This site on a TehB homolog, a tellurite resistance protein from Gammaproteobacteria, poses a problem of mixed chemistry. A helix presents aliphatic and aromatic side chains, while the surrounding loops combine charges of both signs, more rings and exposed backbone. A binder has to cover nonpolar surface without leaving polar groups buried and unpaired.

Target sequence: MSVTHASTVTPAALITEFAWPNSCFDGLKVLDLACGSGRNGLWFLAQGAEVTFIDRDLSAMSHMEHINAHKYQWDLEAEAAPSLPIEQYDIVLVFNYLHRPLWPQIISAVKATGVIVYETFTAQQAQIGRPRNPDFLLTENELKSVFANWQSLHYFEGQLCDPQSTSISYKAQLIARKPKT

Starting minibinder, 92 residues: GLGLPASQLTKLQTQLFAKYKRETGLSIEEIVQIIAKELELTERQTGAFLAYAKQMAEDYELEAAGKLHSLNQKKEIEEEAKARGETVDFNN

The two are predicted to dock like this:
């Protein structure tokens, strides 16, 4: 059996290997958007952050309860979906999820000087596996362009290898800080 | 606290968990309690670490079974099944 995706012991390497300037995350508000099992948001929760988890299917998190964790089962692509709150989050996480119409809401949900952490599949991924649908695949430099007026703290686009599973994927990675105004 | 940056503390928690999981037959709860005492975690921090550790163990099992999918991957699978007149249950 090949282990092709998430590590059993860590969230995404982009999160854990980034040199966060914070000594702790107490008092910070984090959004884990399309969170799935919540592995990335749980990393921040463990460090004192207040974390909002949003996914259309939260069954993987059904038994998790914590005073600083807020869970919402919302399909944000649905016509009647609630809007994301404006400028509420210090950190927004978007992993393995692409829905371009939601970009304005994602951008507006980040506080001034807040940070987005965005990692998802690029077009080359279709050659080796899922997703193959172009609607779910970034084109060349697209993520960089969407956040061009933000301060880039990290950017990579290309082939990634999960060191634990040795699986290969093609992704873009961005960590960027929203301007003060 | 120990005065470590937030990223180093969680990295240390993760490294210690992997070490004890590998070296002992202890439960997730027992390992987390040992680490919580060693790192002087508060009750709130311990609860969050336990949630993290349990979820990572579940994710590993799903990945090994070929059932760990991102939202966009799930949507692709659902669209293909719908074209065949079928539905998909990712939780079985």
């Amino acid at each position: 059996m090949s282990v092709t995706h998430a590590s059993t012991v860590t969230p995404a390497a982009l999160i854990t290997e980034f040199a966060w300037p914070n000594s702790c995350f107490d008092g910070l508000k984090v959004l884990d958007l399309a969170c799935g099992s919540g592995r990335n948001g749980l990393w921040f929760l463990a460090q004192g952050a207040e974390v909002t988890f949003i996914d259309r299917d939260l069954s993987a998190m059904s038994h998790m309860e914590h005073i600083n964790a807020h869970k919402y089962q919302w399909d944000l692509e649905a016509e009647a979906a609630p809007s994301l709150p404006i400028e509420q989050y210090d950190i927004v996480l978007v992993f393995n999820y692409l829905h371009r119409p939601l970009w304005p809401q994602i951008i507006s949900a980040v506080k001034a000087t807040g940070v987005i952490v965005y990692e998802t599949f690029t077009a080359q991924q279709a050659q080796i596996g899922r997703p193959r649908n172009p609607d779910f695949l970034l084109t060349e430099n697209e993520l960089k362009s969407v956040f061009a007026n933000w301060q880039s703290l990290h950017y990579f686009e290309g082939q990634l290898c999960d060191p634990q599973s040795t699986s290969i994927s093609y992704k873009a990675q961005l960590i960027a800080r929203k301007p003060k105004t | 606290g120990l005065g470590l940056p937030a990223s180093q503390l969680t990295k240390l928690q993760t490294q210690l968990f992997a070490k004890y999981k590998r070296e002992t037959g202890l439960s997730i709860e027992e390992i987390v309690q040992i680490i919580a005492k060693e790192l002087e975690l508060t009750e709130r921090q311990t609860g969050a670490f336990l949630a993290y550790a349990k979820q990572m163990a579940e994710d590993y099992e799903l990945e090994a079974a070929g059932k760990l999918h991102s939202l966009n991957q799930k949507k692709e699978i659902e669209e293909e099944a719908k074209a065949r007149g079928e539905t998909v249950d990712f939780n079985n």

Every structure and outcome here is computed by a predictive model, with no assay behind it. Each design is built on and compared with the reference, the best sequence so far. Residues belong to the binder unless marked as the target's.

## Design 1: Y52V+E76V

By the model's reckoning, Y52V+E76V is a far weaker binder than the start. Tyr52 lies against target Pro11, Leu42 and Trp43, while Glu76 pairs with target Arg130 and hydrogen-bonds to the backbone of target Arg132 and Asn133. Valine offers neither ring nor charge, but with no reliable pose, the two effects cannot be traced.

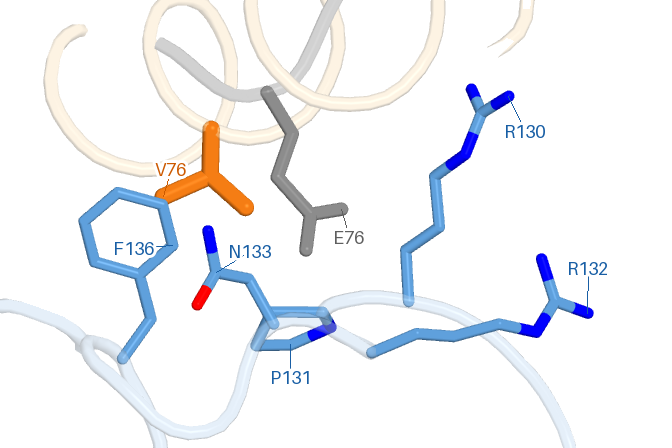
E76V, old side chain gray and new orange, with target Arg130 to Asn133 and Phe136 in blue. The close-ups each come from a single predicted structure, whose polar contacts are dashed; a bond that most other predictions lack is treated as absent in the text.

## Design 2: Q73L

In the Q73L variant, predicted binding is much weaker than in the reference. Gln73 hydrogen-bonds to the backbone of target Arg130, which a leucine side chain cannot do. That may be why the model finds no convincing placement.

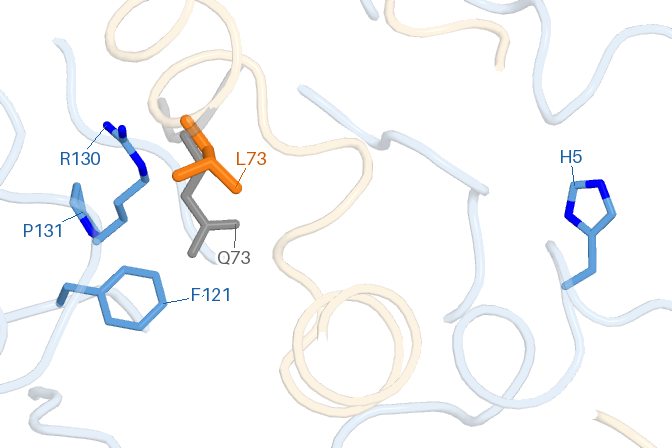
Q73L beside target Phe121, Arg130 and Pro131.

## Design 3: F49V+Y52R

All told, F49V+Y52R is expected to bind far more weakly. Phe49 only grazes target Ala46, though it may support the binder's fold, and Arg52 would bring charge to the tyrosine's nonpolar patch. Either could matter, and the variant's pose is uncertain.

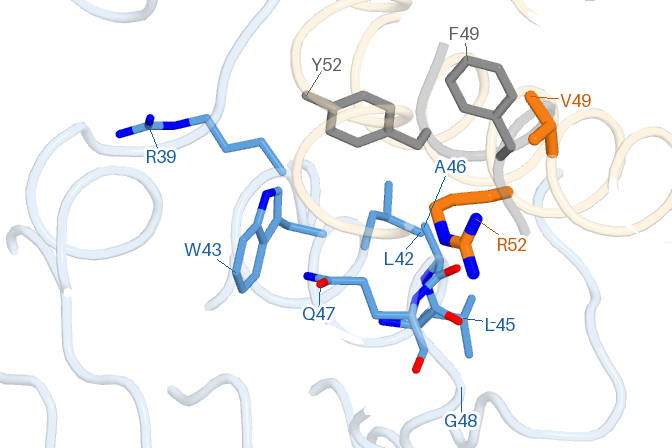
F49V+Y52R laid onto the reference pose, near target Leu42, Trp43 and Ala46.

## Design 4: D59I

Swapping in D59I is predicted to make a far stronger binder. Asp59 hydrogen-bonds to target Ser37, whereas Ile59 fits against target Val9, Ser37 and Arg39, and Gln55 gains a backbone partner in target Ser37. Nonpolar packing apparently outweighs the lost contacts, including those of Arg44 with target His66. D59I becomes the reference.

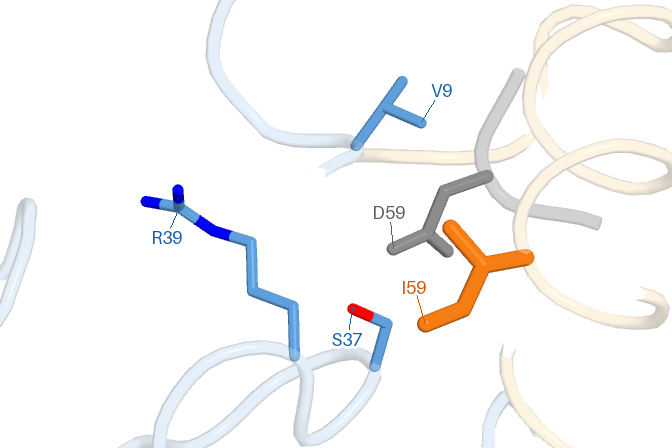
D59I among target Val9, Ser37 and Arg39.

## Design 5: Y52L+E78R

For modelled binding, Y52L+E78R is very harmful. Tyr52 reaches target Leu42, Trp43 and Ala46, and leucine retains only the first. Arg78 replaces a salt bridge to target Arg56 with two neighbouring positive charges. Both changes plausibly contribute.

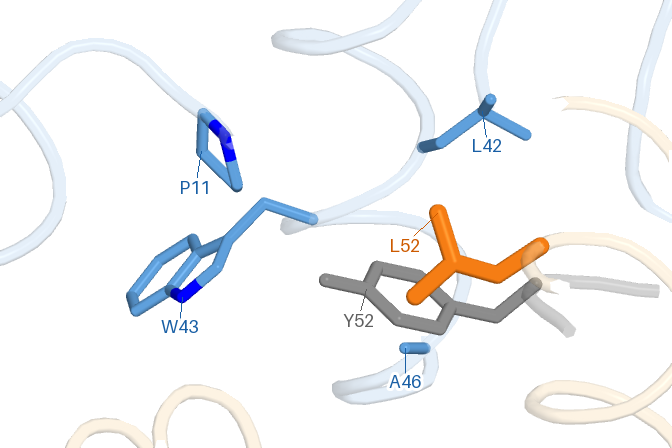
Y52L facing target Pro11, Leu42, Trp43 and Ala46.

## Design 6: I59A+S70D

Per the model, I59A+S70D probably impairs recognition of the target. Ala59 still meets target Val9 but falls short of target Ser37 and Arg39. Asp70 adds a hydrogen bond to target Asn96, which seemingly cannot repay the lost packing.

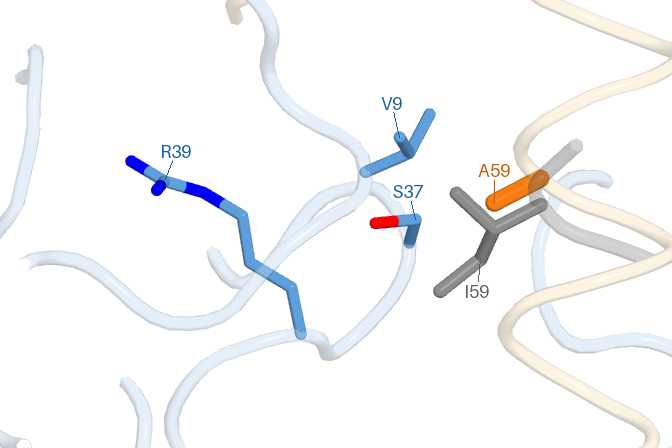
I59A with target Val9, Ser37 and Arg39.

## Design 7: I59A+E63W

The model rates I59A+E63W a far weaker binder than the reference. Ile59 and Glu63 both contact target Val9, so shrinking one and enlarging the other may spoil the fit there. No dependable pose is available to confirm this.

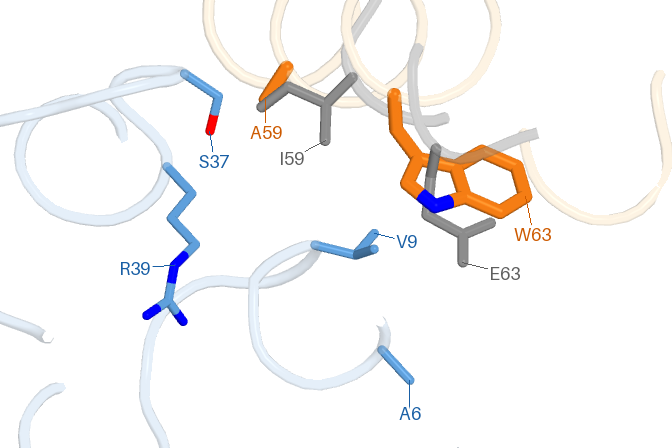
I59A+E63W laid onto the reference pose, near target Ala6, Val9, Ser37 and Arg39.

## Design 8: L71E

With L71E, the computed hold on the target is weaker. Like leucine, Glu71 rests against target Arg56 and Tyr97, and it even forms a salt bridge with that arginine. However, it also approaches target Asp55 and Glu77, whose repulsion likely exceeds the gain.

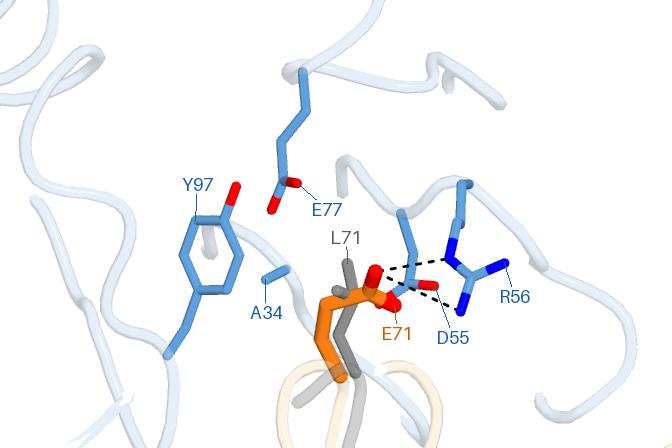
L71E amid target Asp55, Arg56, Glu77 and Tyr97.

## Design 9: L68N

Overall, L68N is predicted to bind more weakly. Leu68, in a loop, only brushes the target. Asn68 gains a hydrogen bond to the backbone of target Thr8, while Glu76 loses its packing against target Arg132. These small shifts do not clearly explain the result.

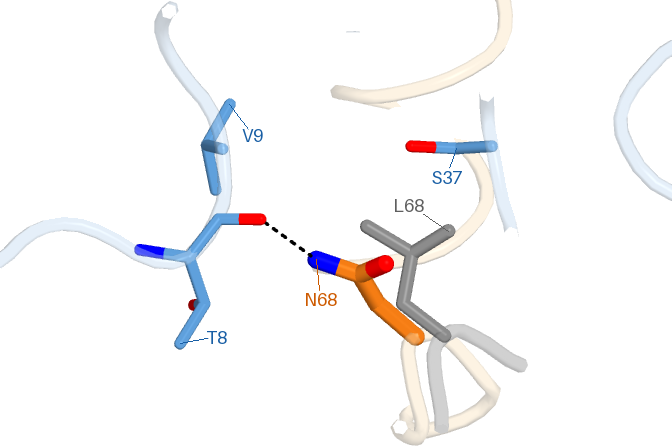
L68N near target Thr8, Val9 and Ser37.

## Design 10: I59W

Introducing I59W is expected to leave a much weaker binder. The model can no longer place it reliably. The space isoleucine fills beside target Val9, Ser37 and Arg39 is probably too tight for an indole, so hydrophobicity alone seems insufficient.

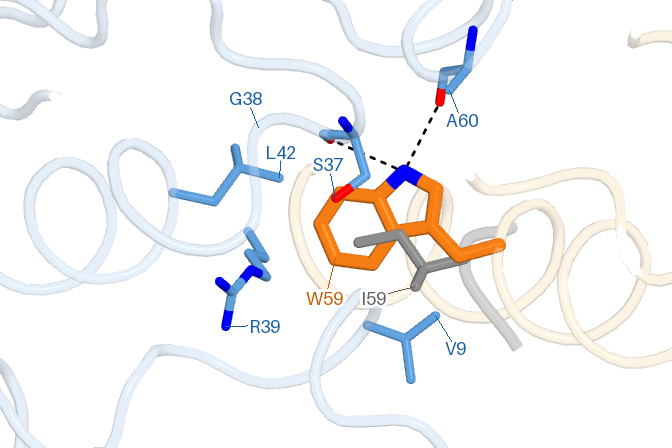
I59W with target Val9, Ser37, Gly38, Arg39 and Leu42.

## Design 11: P5L+E76V

P5L+E76V is highly detrimental to predicted binding. Position 5 stays at the fringe of the interface. Val76 still touches target Pro131 and Phe136 but gives up the salt bridge and both backbone hydrogen bonds, and nearby Leu71 and Asn72 lose contacts too. The missing carboxylate is the likelier cause, although it is not tested alone.

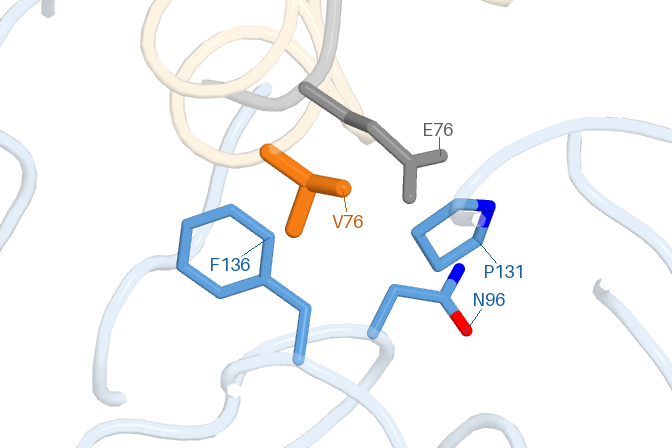
E76V near target Asn96, Pro131 and Phe136, with the old binder laid onto the new pose.

## Design 12: T10I+Y60A

According to the model, T10I+Y60A probably enhances recognition. In the first helix, Ile10 trades a hydrogen bond to target Gln47 for packing on both that residue and target Trp43, while Ala60 lets go of target Val9. Covering the indole may supply the benefit, but the mutations are not separated. Both enter the reference.

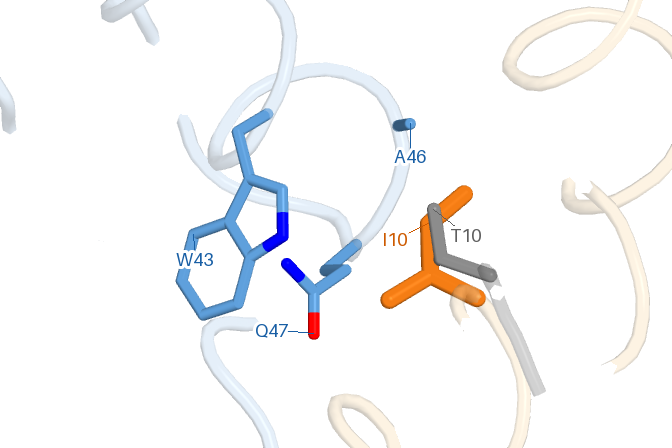
T10I beside target Trp43, Ala46 and Gln47.

## Design 13: S7P+A51H

By the model's estimate, S7P+A51H is a stronger binder than the reference. Pro7 exchanges a backbone hydrogen bond to target Gln47 for contact with target Phe25 and Trp43. His51 keeps alanine's contact with target His66, reaches target Met64 and hydrogen-bonds to the backbone of target Glu65. Either may help, and both are carried forward.

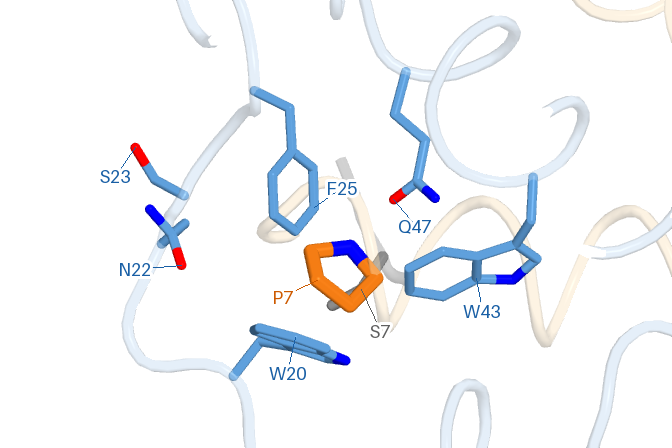
S7P near target Trp20, Phe25, Trp43 and Gln47.

## Design 14: I59E+K74R

In the I59E+K74R variant, modelled binding is far weaker, and the pose is unresolved. Arginine could in principle preserve the salt bridge from Lys74 to target Asp57. Suspicion therefore leans toward Glu59, which puts an acid back where isoleucine outperforms aspartate.

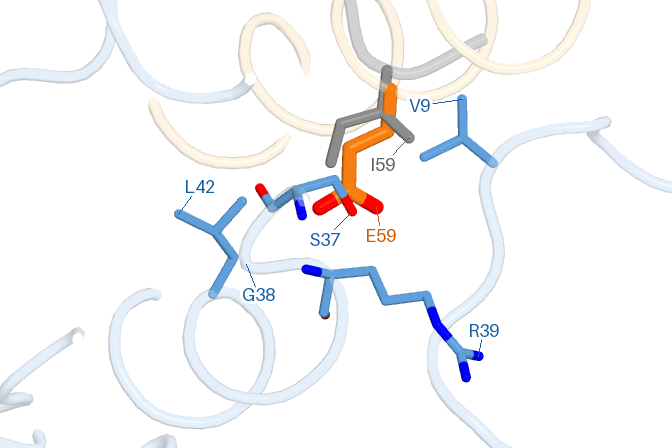
I59E laid onto the reference pose, among target Val9, Ser37 and Arg39.

## Design 15: R44Y+A60M

On balance, R44Y+A60M is computed to bind more weakly. Arg44 forms a salt bridge with target Asp26, whereas tyrosine merely skims target Gly48. Met60 restores packing with target Val9, apparently too little to compensate.

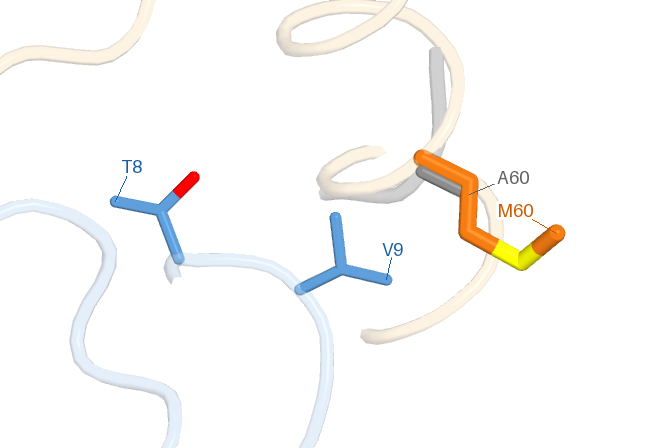
A60M beside target Thr8 and Val9.

## Design 16: A48L+I59V

Swapping in A48L+I59V is predicted to leave an about equally good binder. Val59 keeps target Val9 and Ser37 but misses target Arg39, while Leu48 makes fuller contact with target Ala46. The effects may be small or may cancel. The reference is unchanged.

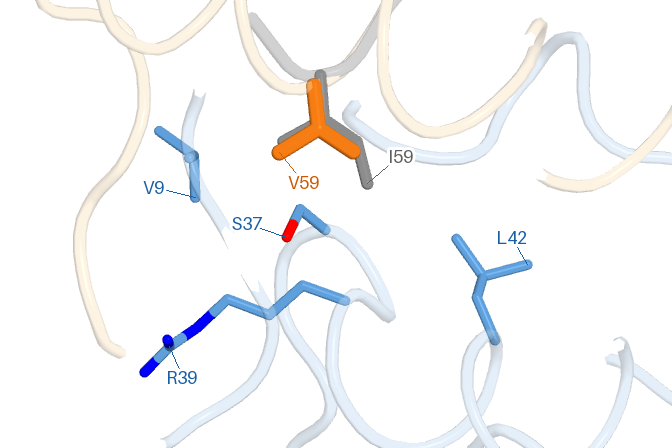
I59V with target Val9, Ser37, Arg39 and Leu42.

## Design 17: I10R+L71N

For predicted binding, I10R+L71N is harmful. Arg10 retains the packing of isoleucine and adds a hydrogen bond to the backbone of target Ala46. Asn71 stays against target Ala34 and Tyr97 but loses target Arg56. Stripping water from either polar side chain may carry a cost.

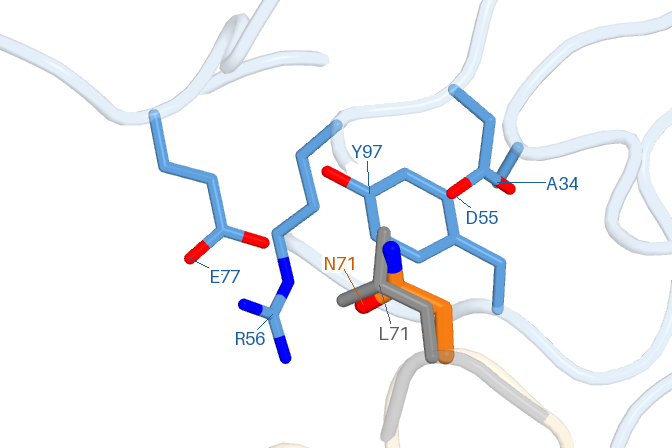
L71N amid target Ala34, Arg56 and Tyr97.

## Design 18: A48V+N72R

Per the model, A48V+N72R probably impairs recognition severely. Asn72 nestles against target Tyr97 and Phe136 and hydrogen-bonds to the backbone of target Leu98. The variant docks differently, with Arg72 scarcely reaching target Thr4 and Val48 meeting target Leu42, Leu45 and Ala46. Arginine may be too long for the asparagine's niche, though valine could also drive the shift.

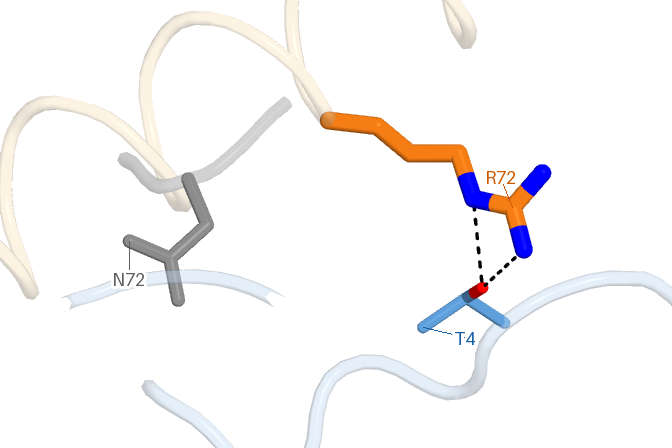
N72R and target Thr4, with the old binder laid onto the new pose.

## What the predictions favor

The best design of the series carries S7P+T10I+A51H+D59I+Y60A. It has a confidently modelled interface and is predicted to bind far better than the start.

Final sequence: GLGLPAPQLIKLQTQLFAKYKRETGLSIEEIVQIIAKELELTERQTGAFLHYAKQMAEIAELEAAGKLHSLNQKKEIEEEAKARGETVDFNN

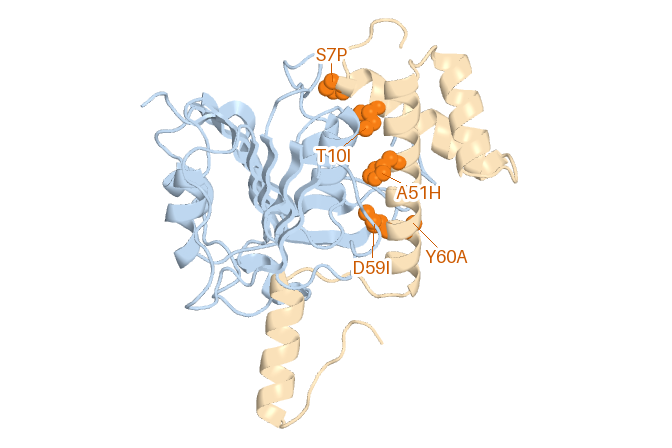
The final complex, target pale blue and binder pale orange, with side chains that differ from the start as orange spheres.

The clearest preference is for a medium-sized, branched, nonpolar side chain at binder position 59, against target Val9, Ser37 and Arg39. Isoleucine suits it, and valine is tolerated alongside A48L. Around target Trp43, the predictions favor Tyr52 and nonpolar residues at positions 7 and 10, with His51 reaching the target's Met64 to His66 loop, although this evidence comes from paired mutations.

Along the target's loops, they favor nonpolar Leu71 and Leu68 together with well-matched polar groups: the amides of Asn72 and Gln73, Glu76 facing target Arg130 and the adjoining backbone, Glu78 facing target Arg56, and Arg44 facing target Asp26. They disfavor acidic, tiny or very bulky residues at position 59, like charges placed side by side, and hydrocarbon replacements for side chains that bond to the backbone around target Arg130. A new hydrogen bond or salt bridge is best judged against what it displaces and the charges around it.